The target is the large ribosomal subunit protein uL10 from Thioalkalivibrio sulfidiphilus. The site is mostly helical and largely nonpolar, running along an extended stretch of helix and onto neighboring strands and loops.

Target sequence: MPLNLEDKKAIVSEVAAVAASAHSAVAAEYRGLTVTEMTELRAKARQSNVYLRVVKNSLARRAVEGTDFACMQEGLVGPLVLAFSQDDPGAAARLVKDFAKEHKKLEVKLVSVGGQLLGPGELERLASMPTRDQAISLLMAVMKAPLDKFARTLNEVPGKLVRTVAAIRDQKQASA

The starting design is a 69-residue minibinder with two helices: GREELRRALREFRRELERLAERYIRELFRPFGFLGRIYSDIIEDKRREVRREFRRQIEEAVREAERELS

Predicted complex (target, then binder):
């Protein structure tokens, strides 16, 4: 009895630690996958730095309590594998999306990012999330045109000010 | 005279600053999802854009002042 409680506490503690630092999570139904397929999925998860674990739902609900992934609790139904993205927020989604294309028995049930629960249809959106370096590059590329547009807008406004001030000055001289 | 011009230039500057902040908000709106994960990158870039806009506003105010003096 004390040993079984300690085992459950250890599992909850491990998953909770991962959930506390993760950027995103995917839960997928894995019923029908062979042992060979599951082994392949675990290997791909290690290659992508994705924490992958089959956890009893009652323990998973306790593990995510108090984390950004608490929103997942009500949707943890049926036999699920959990995938947490550690560094790359899209990694878990890409892993599961790509694997599910070749292995139809893997079925996405929940997607969560930033404390928000997303439907399984939003998997592609998360899978398309840029890496940190790609996000930096994207922002650098996107910002040039708006900066130039603001500069052109400013060149027009000074002329308006000058004409407005001159008009006020002329009105005061005329009424004097 | 000069008091009215100085006041008008201050109001002009304030209006440009409000415009810049509105534009910054609109510019970064599509990156809300990205910003929940990469907030440090987004905020660094937001600060950079704000600095650039303030530099451009300073230049525009100086040009207006020179033209009116």
């Amino acid at each position: 009895m004390p040993l079984n409680l300690e085992d459950k506490k250890a599992i909850v503690s491990e998953v909770a630690a991962v959930a506390a630092s993760a950027h995103s999570a995917v839960a997928a139904e894995y019923r029908g996958l062979t042992v060979t397929e599951m082994t392949e999925l675990r290997a791909k998860a290690r290659q992508s730095n994705v924490y992958l674990r089959v956890v009893k739902n009652s323990l998973a609900r306790r593990a995510v309590e108090g984390t950004d992934f608490a929103c997942m609790q009500e949707g943890l139904v049926g036999p699920l594998v959990l995938a947490f993205s550690q560094d790359d927020p899209g990694a878990a989604a890409r892993l599961v999306k790509d694997f599910a294309k070749e292995h139809k028995k893997l079925e996405v049930k929940l997607v969560s990012v930033g404390g928000q629960l997303l439907g399984p249809g939003e998997l592609e959106r998360l899978a398309s999330m840029p890496t940190r370096d790609q996000a930096i590059s994207l922002l650098m590329a996107v910002m040039k045109a708006p900066l130039d547009k603001f500069a052109r807008t400013l060149n027009e406004v000074p002329g308006k000010l000058v004409r407005t001030v001159a008009a006020i000055r002329d009105q005061k001289q005329a009424s004097a | 005279g000069r008091e009215e011009l100085r006041r008008a230039l201050r109001e002009f500057r304030r209006e440009l600053e409000r415009l810049a902040e509105r534009y910054i908000r609109e510019l970064f709106r599509p990156f809300g999802f990205l910003g929940r994960i990469y907030s440090d990158i987004i905020e660094d870039k937001r600060r950079e854009v704000r600095r650039e806009f303030r530099r451009q506003i300073e230049e525009a105010v100086r040009e207006a002042e020179r033209e009116l003096s």

All structures and binding effects here are computed predictions, not measurements. Each candidate is made from the incumbent, the best design so far, and compared with it. Residues numbered up to 69 below are the binder's, and higher numbers are the target's.

## Candidate 1: position 36

The mutation is leucine in place of Arg36, a second-helix residue that hydrogen-bonds to the target's Gln116. The predicted outcome is a gain in binding.

Leucine gives up the hydrogen bond but rests against both Val113 and Gln116. A nonpolar side chain probably suits the valine's surface better than a charged one. This candidate becomes the incumbent.

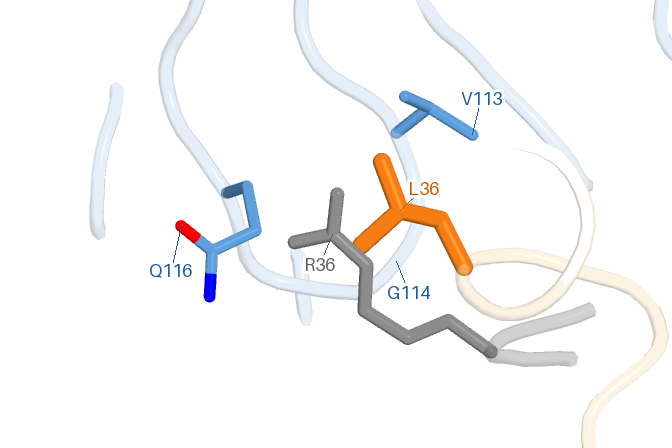
Leucine (orange) in place of Arg36 (gray), with target residues Val113, Gly114 and Gln116 (blue). In every panel, a dashed line is a polar contact in that particular model; the description keeps to bonds found in a majority of the models.

## Candidate 2: position 53

Methionine goes in place of Phe53, which lies against Leu147 and Phe150 from the second helix. The modelled complex is likely about as tight as the incumbent's.

Methionine reaches the same two residues, suggesting that a sizable nonpolar side chain serves here without a ring. The incumbent stays.

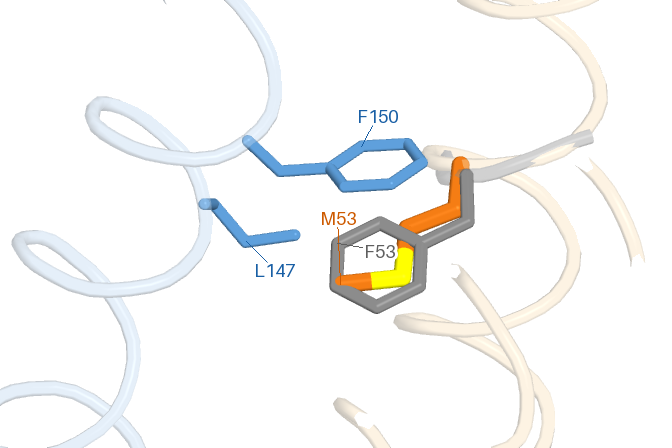
Methionine in place of Phe53, beside the target's Leu147 and Phe150.

## Candidate 3: positions 19, 23, 27 and 38

Valines go in place of Leu19, Tyr23 and Leu27 in the first helix, and arginine in place of Tyr38 in the second. Leu19 and Tyr23 touch Phe150, and Leu27 touches Met143 and Pro146. Tyr38 covers Met129 through Arg132 and Ala135, hydrogen-bonding to the backbone of Pro130 and Arg132. In this model, the mutations appear to leave the binder far worse at binding.

No reliable pose emerges. Smaller nonpolar side chains and the loss of tyrosine's network are plausible causes, but cannot be separated. The incumbent stays.

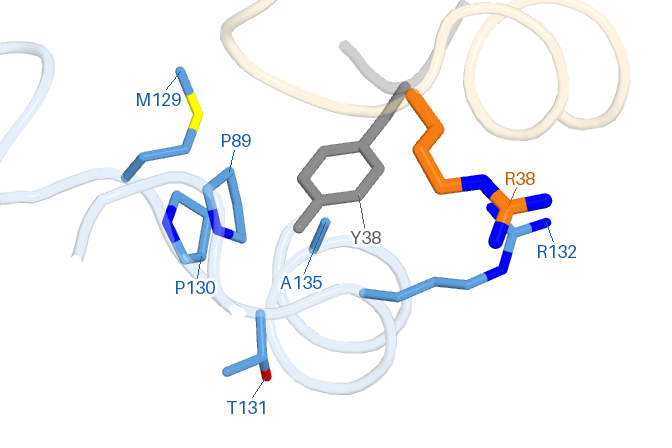
Arginine in place of Tyr38, laid onto the incumbent's pose near the target's Pro130, Arg132 and Ala135.

## Candidate 4: positions 33, 41, 64 and 67

The second helix takes tyrosine in place of Phe33, glutamate in place of Ile41, methionine in place of Ala64 and aspartate in place of Glu67. Phe33 nestles among Leu118, Arg125, Leu126 and Met129, while Ile41 meets Arg132, Ile136 and Leu139. The other two only graze Val162. Applied to the incumbent, these mutations are predicted to disfavor binding strongly.

The binder cannot be placed with confidence. A charge beside Ile136 and Leu139 could be costly, though it is only one suspect. Nothing is kept.

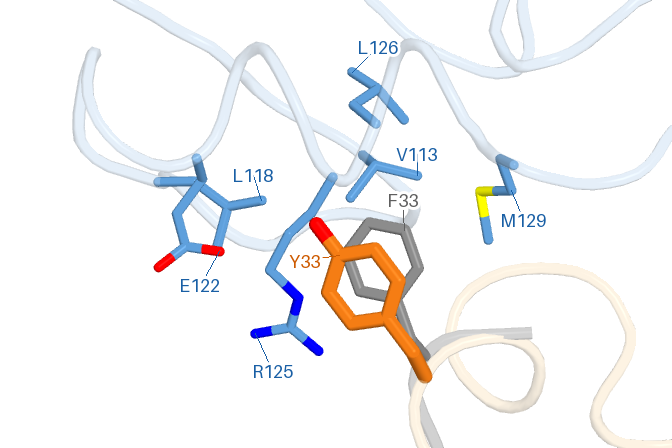
Tyrosine in place of Phe33, with the target's Leu118, Arg125, Leu126 and Met129.

## Candidate 5: positions 33, 36, 42 and 56

This candidate has isoleucine in place of Phe33, arginine in place of Leu36, leucine in place of Ile42 and alanine in place of Gln56. The old residues touch, respectively, the patch around Leu126, Val113 and Gln116, Leu139, and Ala151. The likely effect, as computed, is much weaker binding.

The pose is too uncertain to show contacts. Undoing the first mutation probably contributes, and removing the ring at 33 may too. The incumbent stands.

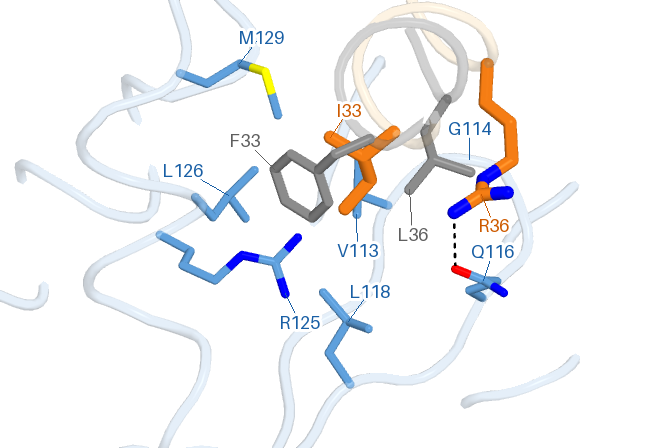
Isoleucine in place of Phe33 and arginine in place of Leu36, near the target's Val113, Gln116, Leu118 and Met129.

## Candidate 6: positions 33, 53, 57 and 64

Tyrosine again goes in place of Phe33, now with serine in place of Phe53, tryptophan in place of Ile57 and valine in place of Ala64. Phe33 occupies its patch, Phe53 touches Leu147 and Phe150, Ile57 touches Phe150 and Leu154, and Ala64 skims Val162. The predicted outcome is a loss of binding.

Tyr33 loses Leu118 and Leu126, Ser53 and Trp57 retain only Phe150, and Val64 brushes Val165. Poorer coverage of the target's leucines may explain the loss. The candidate is dropped.

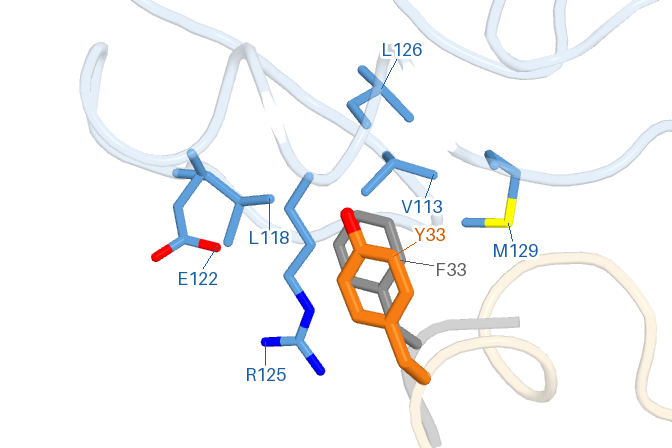
Tyrosine in place of Phe33, near the target's Leu118, Glu122, Arg125 and Met129.

## Candidate 7: positions 20, 31, 41 and 56

The mutations are tryptophan in place of Ala20, aspartate in place of Phe31, tyrosine in place of Ile41 and methionine in place of Gln56. Ala20 faces Phe150, and Phe31, in the connecting loop, touches Leu139 and Val142. Ile41 meets Arg132, Ile136 and Leu139, and Gln56 meets Ala151. The modelled complex is likely far looser than the incumbent's.

No dependable arrangement is found. Crowding at 20 or 41, or a charge against nonpolar surface at 31, could be responsible. The incumbent stays.

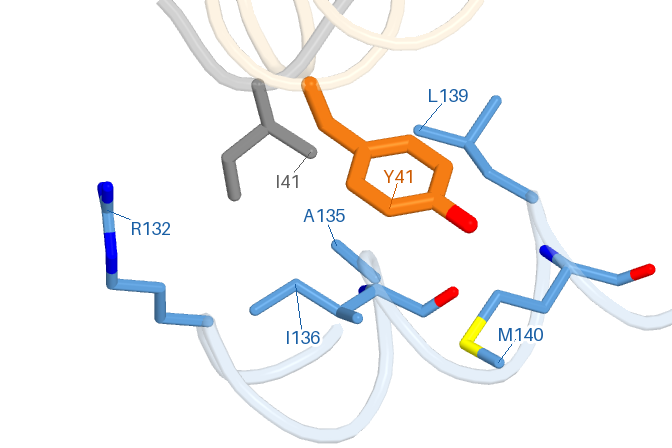
Tyrosine in place of Ile41, laid onto the incumbent's pose beside the target's Arg132, Ile136 and Leu139.

## Candidate 8: positions 4, 23, 34 and 53

Alanine goes in place of Glu4, and methionines in place of Tyr23, Leu34 and Phe53. Glu4 forms a salt bridge with Lys172, and Leu34, early in the second helix, touches Pro130 and Ala135. Both aromatics touch Phe150, with Phe53 also on Leu147. In this model, the mutations appear to leave the binder better at binding.

Met34 keeps leucine's partners and adds Met129 and Leu139. The other methionines preserve existing contacts, while Ala4 has no stable partner. The longer reach at 34 is an attractive explanation, but that mutation is not tested alone. All four pass into the new incumbent.

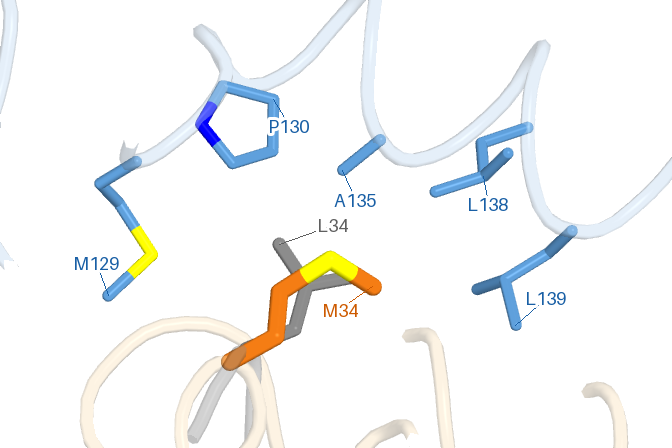
Methionine in place of Leu34, among the target's Met129, Pro130, Ala135 and Leu139.

## Candidate 9: positions 4, 33, 36 and 38

Aspartates go in place of Ala4 and Leu36, valine in place of Phe33 and methionine in place of Tyr38. Ala4 makes no lasting contact, but the others cover the target's strands and the region around Met129, where Tyr38 bonds to the backbone. Applied to the incumbent, this set is expected to disfavor binding strongly.

The binder's position is unresolved. Methionine cannot reproduce tyrosine's hydrogen bonds, and removing two rings while adding a charge near Val113 probably compounds the damage. Nothing carries forward.

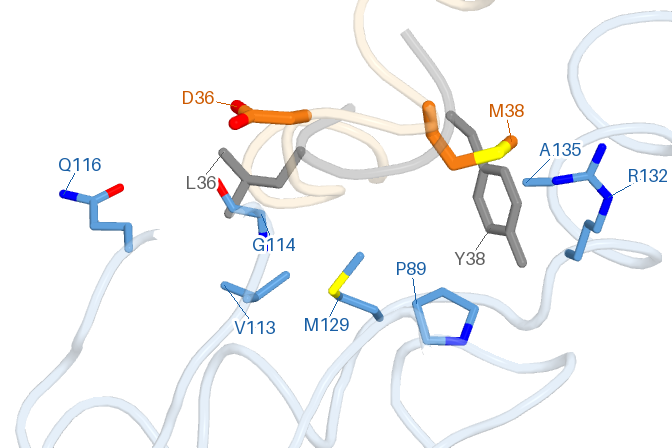
Methionine in place of Tyr38 and aspartate in place of Leu36, with the target's Val113, Gln116, Met129 and Arg132.

## Candidate 10: position 37

Valine goes in place of Ile37, which touches Pro89, Val113 and Met129 from the second helix. The likely effect is that predicted binding gets neither stronger nor weaker.

Valine, one carbon smaller, keeps Pro89 and Met129 but loses Val113, so that contact seems dispensable here. The incumbent retains isoleucine.

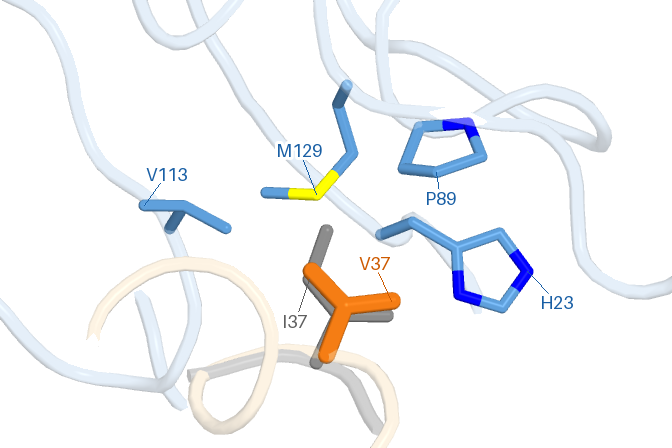
Valine in place of Ile37, near the target's Pro89, Val113 and Met129.

## Candidate 11: positions 1, 16, 56 and 60

This candidate has serine in place of Gly1, alanine in place of Leu16, leucine in place of Gln56 and lysine in place of Ala60. Gly1 has no regular partner, and Leu16 touches Leu154 and Val157. Gln56 lies on Phe150 and Ala151, hydrogen-bonding to the latter's backbone, while Ala60 grazes Leu154 and Pro158. The predicted outcome is a gain in binding.

Lys60 hydrogen-bonds to Asn155, and Leu56 covers Phe150 and Ala151. Ser1 and Ala16 make only glancing contacts. The new bond and a more nonpolar residue at 56 may outweigh the lost contacts, though credit belongs to the set. It becomes the incumbent.

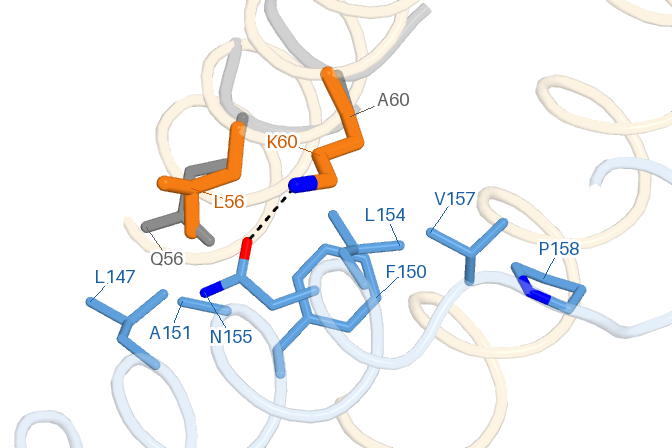
Leucine in place of Gln56 and lysine in place of Ala60, with the target's Phe150, Ala151 and Asn155.

## Candidate 12: position 42

Valine goes in place of Ile42, a second-helix residue resting on Leu139. The modelled complex is likely looser than the incumbent's.

Valine hardly reaches Leu139, and Met23, Phe31 and Tyr38 each lose a contact. The shortening tolerated at 37 seems here to loosen the surrounding packing. Isoleucine stays.

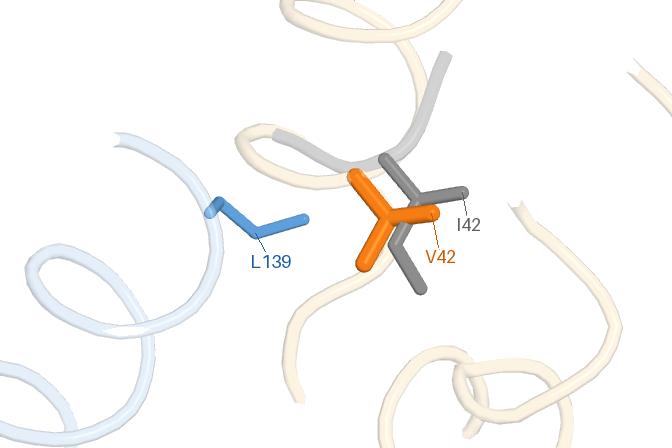
Valine in place of Ile42, beside the target's Leu139.

## Candidate 13: positions 5, 19, 33 and 56

The mutations are methionine in place of Leu5, proline in place of Leu19, leucine in place of Phe33 and phenylalanine in place of Leu56. Leu5 brushes Ile168, Leu19 touches Phe150 and Thr153, Phe33 occupies its patch, and Leu56 covers Phe150 and Ala151. In this model, the binder appears far worse at binding.

Leu33 and Phe56 keep their predecessors' partners and Met5 meets Val165, but Pro19 loses steady contact. Proline disrupts helices, making it the leading suspect, especially as Phe12 on the same helix also loses contacts. The incumbent stands.

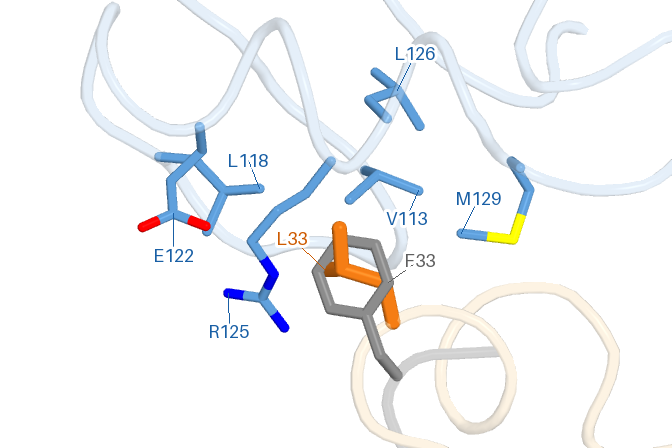
Leucine in place of Phe33, among the target's Leu118, Arg125, Leu126 and Met129.

## Candidate 14: positions 1, 8, 27 and 36

Lysine goes in place of Ser1, tyrosine in place of Ala8, tryptophan in place of Leu27 and isoleucine in place of Leu36. Ser1 skims Ile168 and Gln171, Ala8 touches Thr164, Leu27 touches Val142 and Pro146, and Leu36 touches Val113. Applied to the incumbent, these mutations are predicted to disfavor binding.

Lys1 grazes Lys172, Tyr8 shifts to Leu161, Trp27 trades Val142 for Ala145, and Ile36 adds Gln116. The larger rings may fit awkwardly, but the contacts give no clear explanation. Nothing is kept.

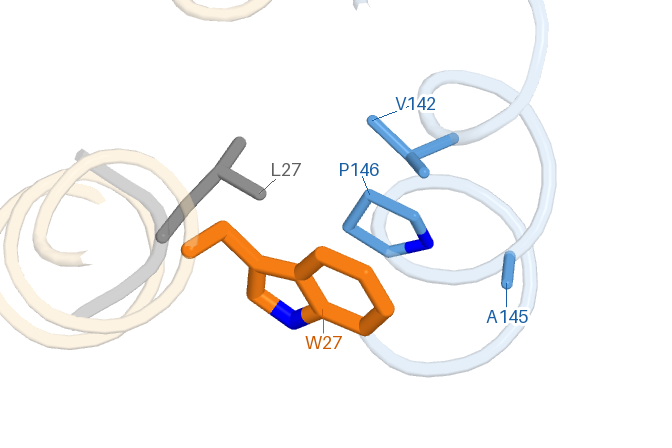
Tryptophan in place of Leu27, with the target's Val142, Ala145 and Pro146.

## Candidate 15: position 12

Isoleucine goes in place of Phe12, which spans Leu154, Pro158 and Leu161 from the first helix. The likely effect is weaker predicted binding.

Isoleucine reaches only Leu161, suggesting that this surface needs the breadth of the ring. Phenylalanine stays.

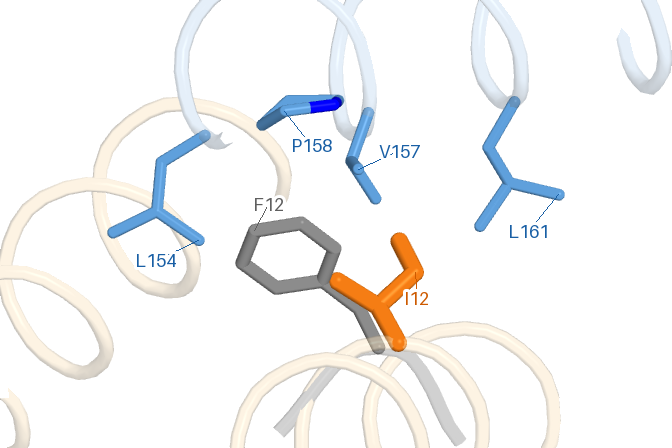
Isoleucine in place of Phe12, near the target's Leu154, Pro158 and Leu161.

## What the target wants

The best design is candidate 11, predicted to bind far better than the start. It carries Ser1, Ala4, Ala16, Met23, Met34, Leu36, Met53, Leu56 and Lys60.

Final sequence: SREALRRALREFRREAERLAERMIRELFRPFGFMGLIYSDIIEDKRREVRREMRRLIEEKVREAERELS

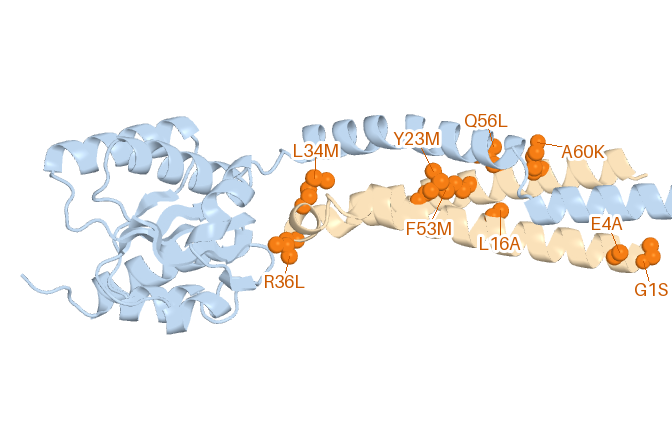
The final complex, with the target pale blue, the binder pale orange and side chains that differ from the start as orange spheres.

The predictions favor a long nonpolar face across both helices. Single mutations give the clearest evidence: a broad ring at 12, isoleucine's reach at 42, and leucine over arginine at 36. Position 37 tolerates valine, and 53 accepts methionine or phenylalanine.

Contacts and grouped mutations suggest the rest. Nonpolar residues at 19, 20, 23, 53, 56 and 57 surround the target's Phe150, while Phe31, Met34 and Ile41 join Ile42 around Leu139. Phe33 covers the patch at Leu126. Polar groups appear useful where they have partners: Tyr38 with the target's backbone, Asp40 with Arg132, and Lys60 with Asn155. The salt bridge at position 4, however, seems expendable.

The predictions argue against shrinking 12 or 42. Less certainly, because these changes come in groups, they disfavor charges at 31 or 41, replacement of Phe33 or Tyr38, bulky rings at 8, 20 or 27, and proline within the first helix.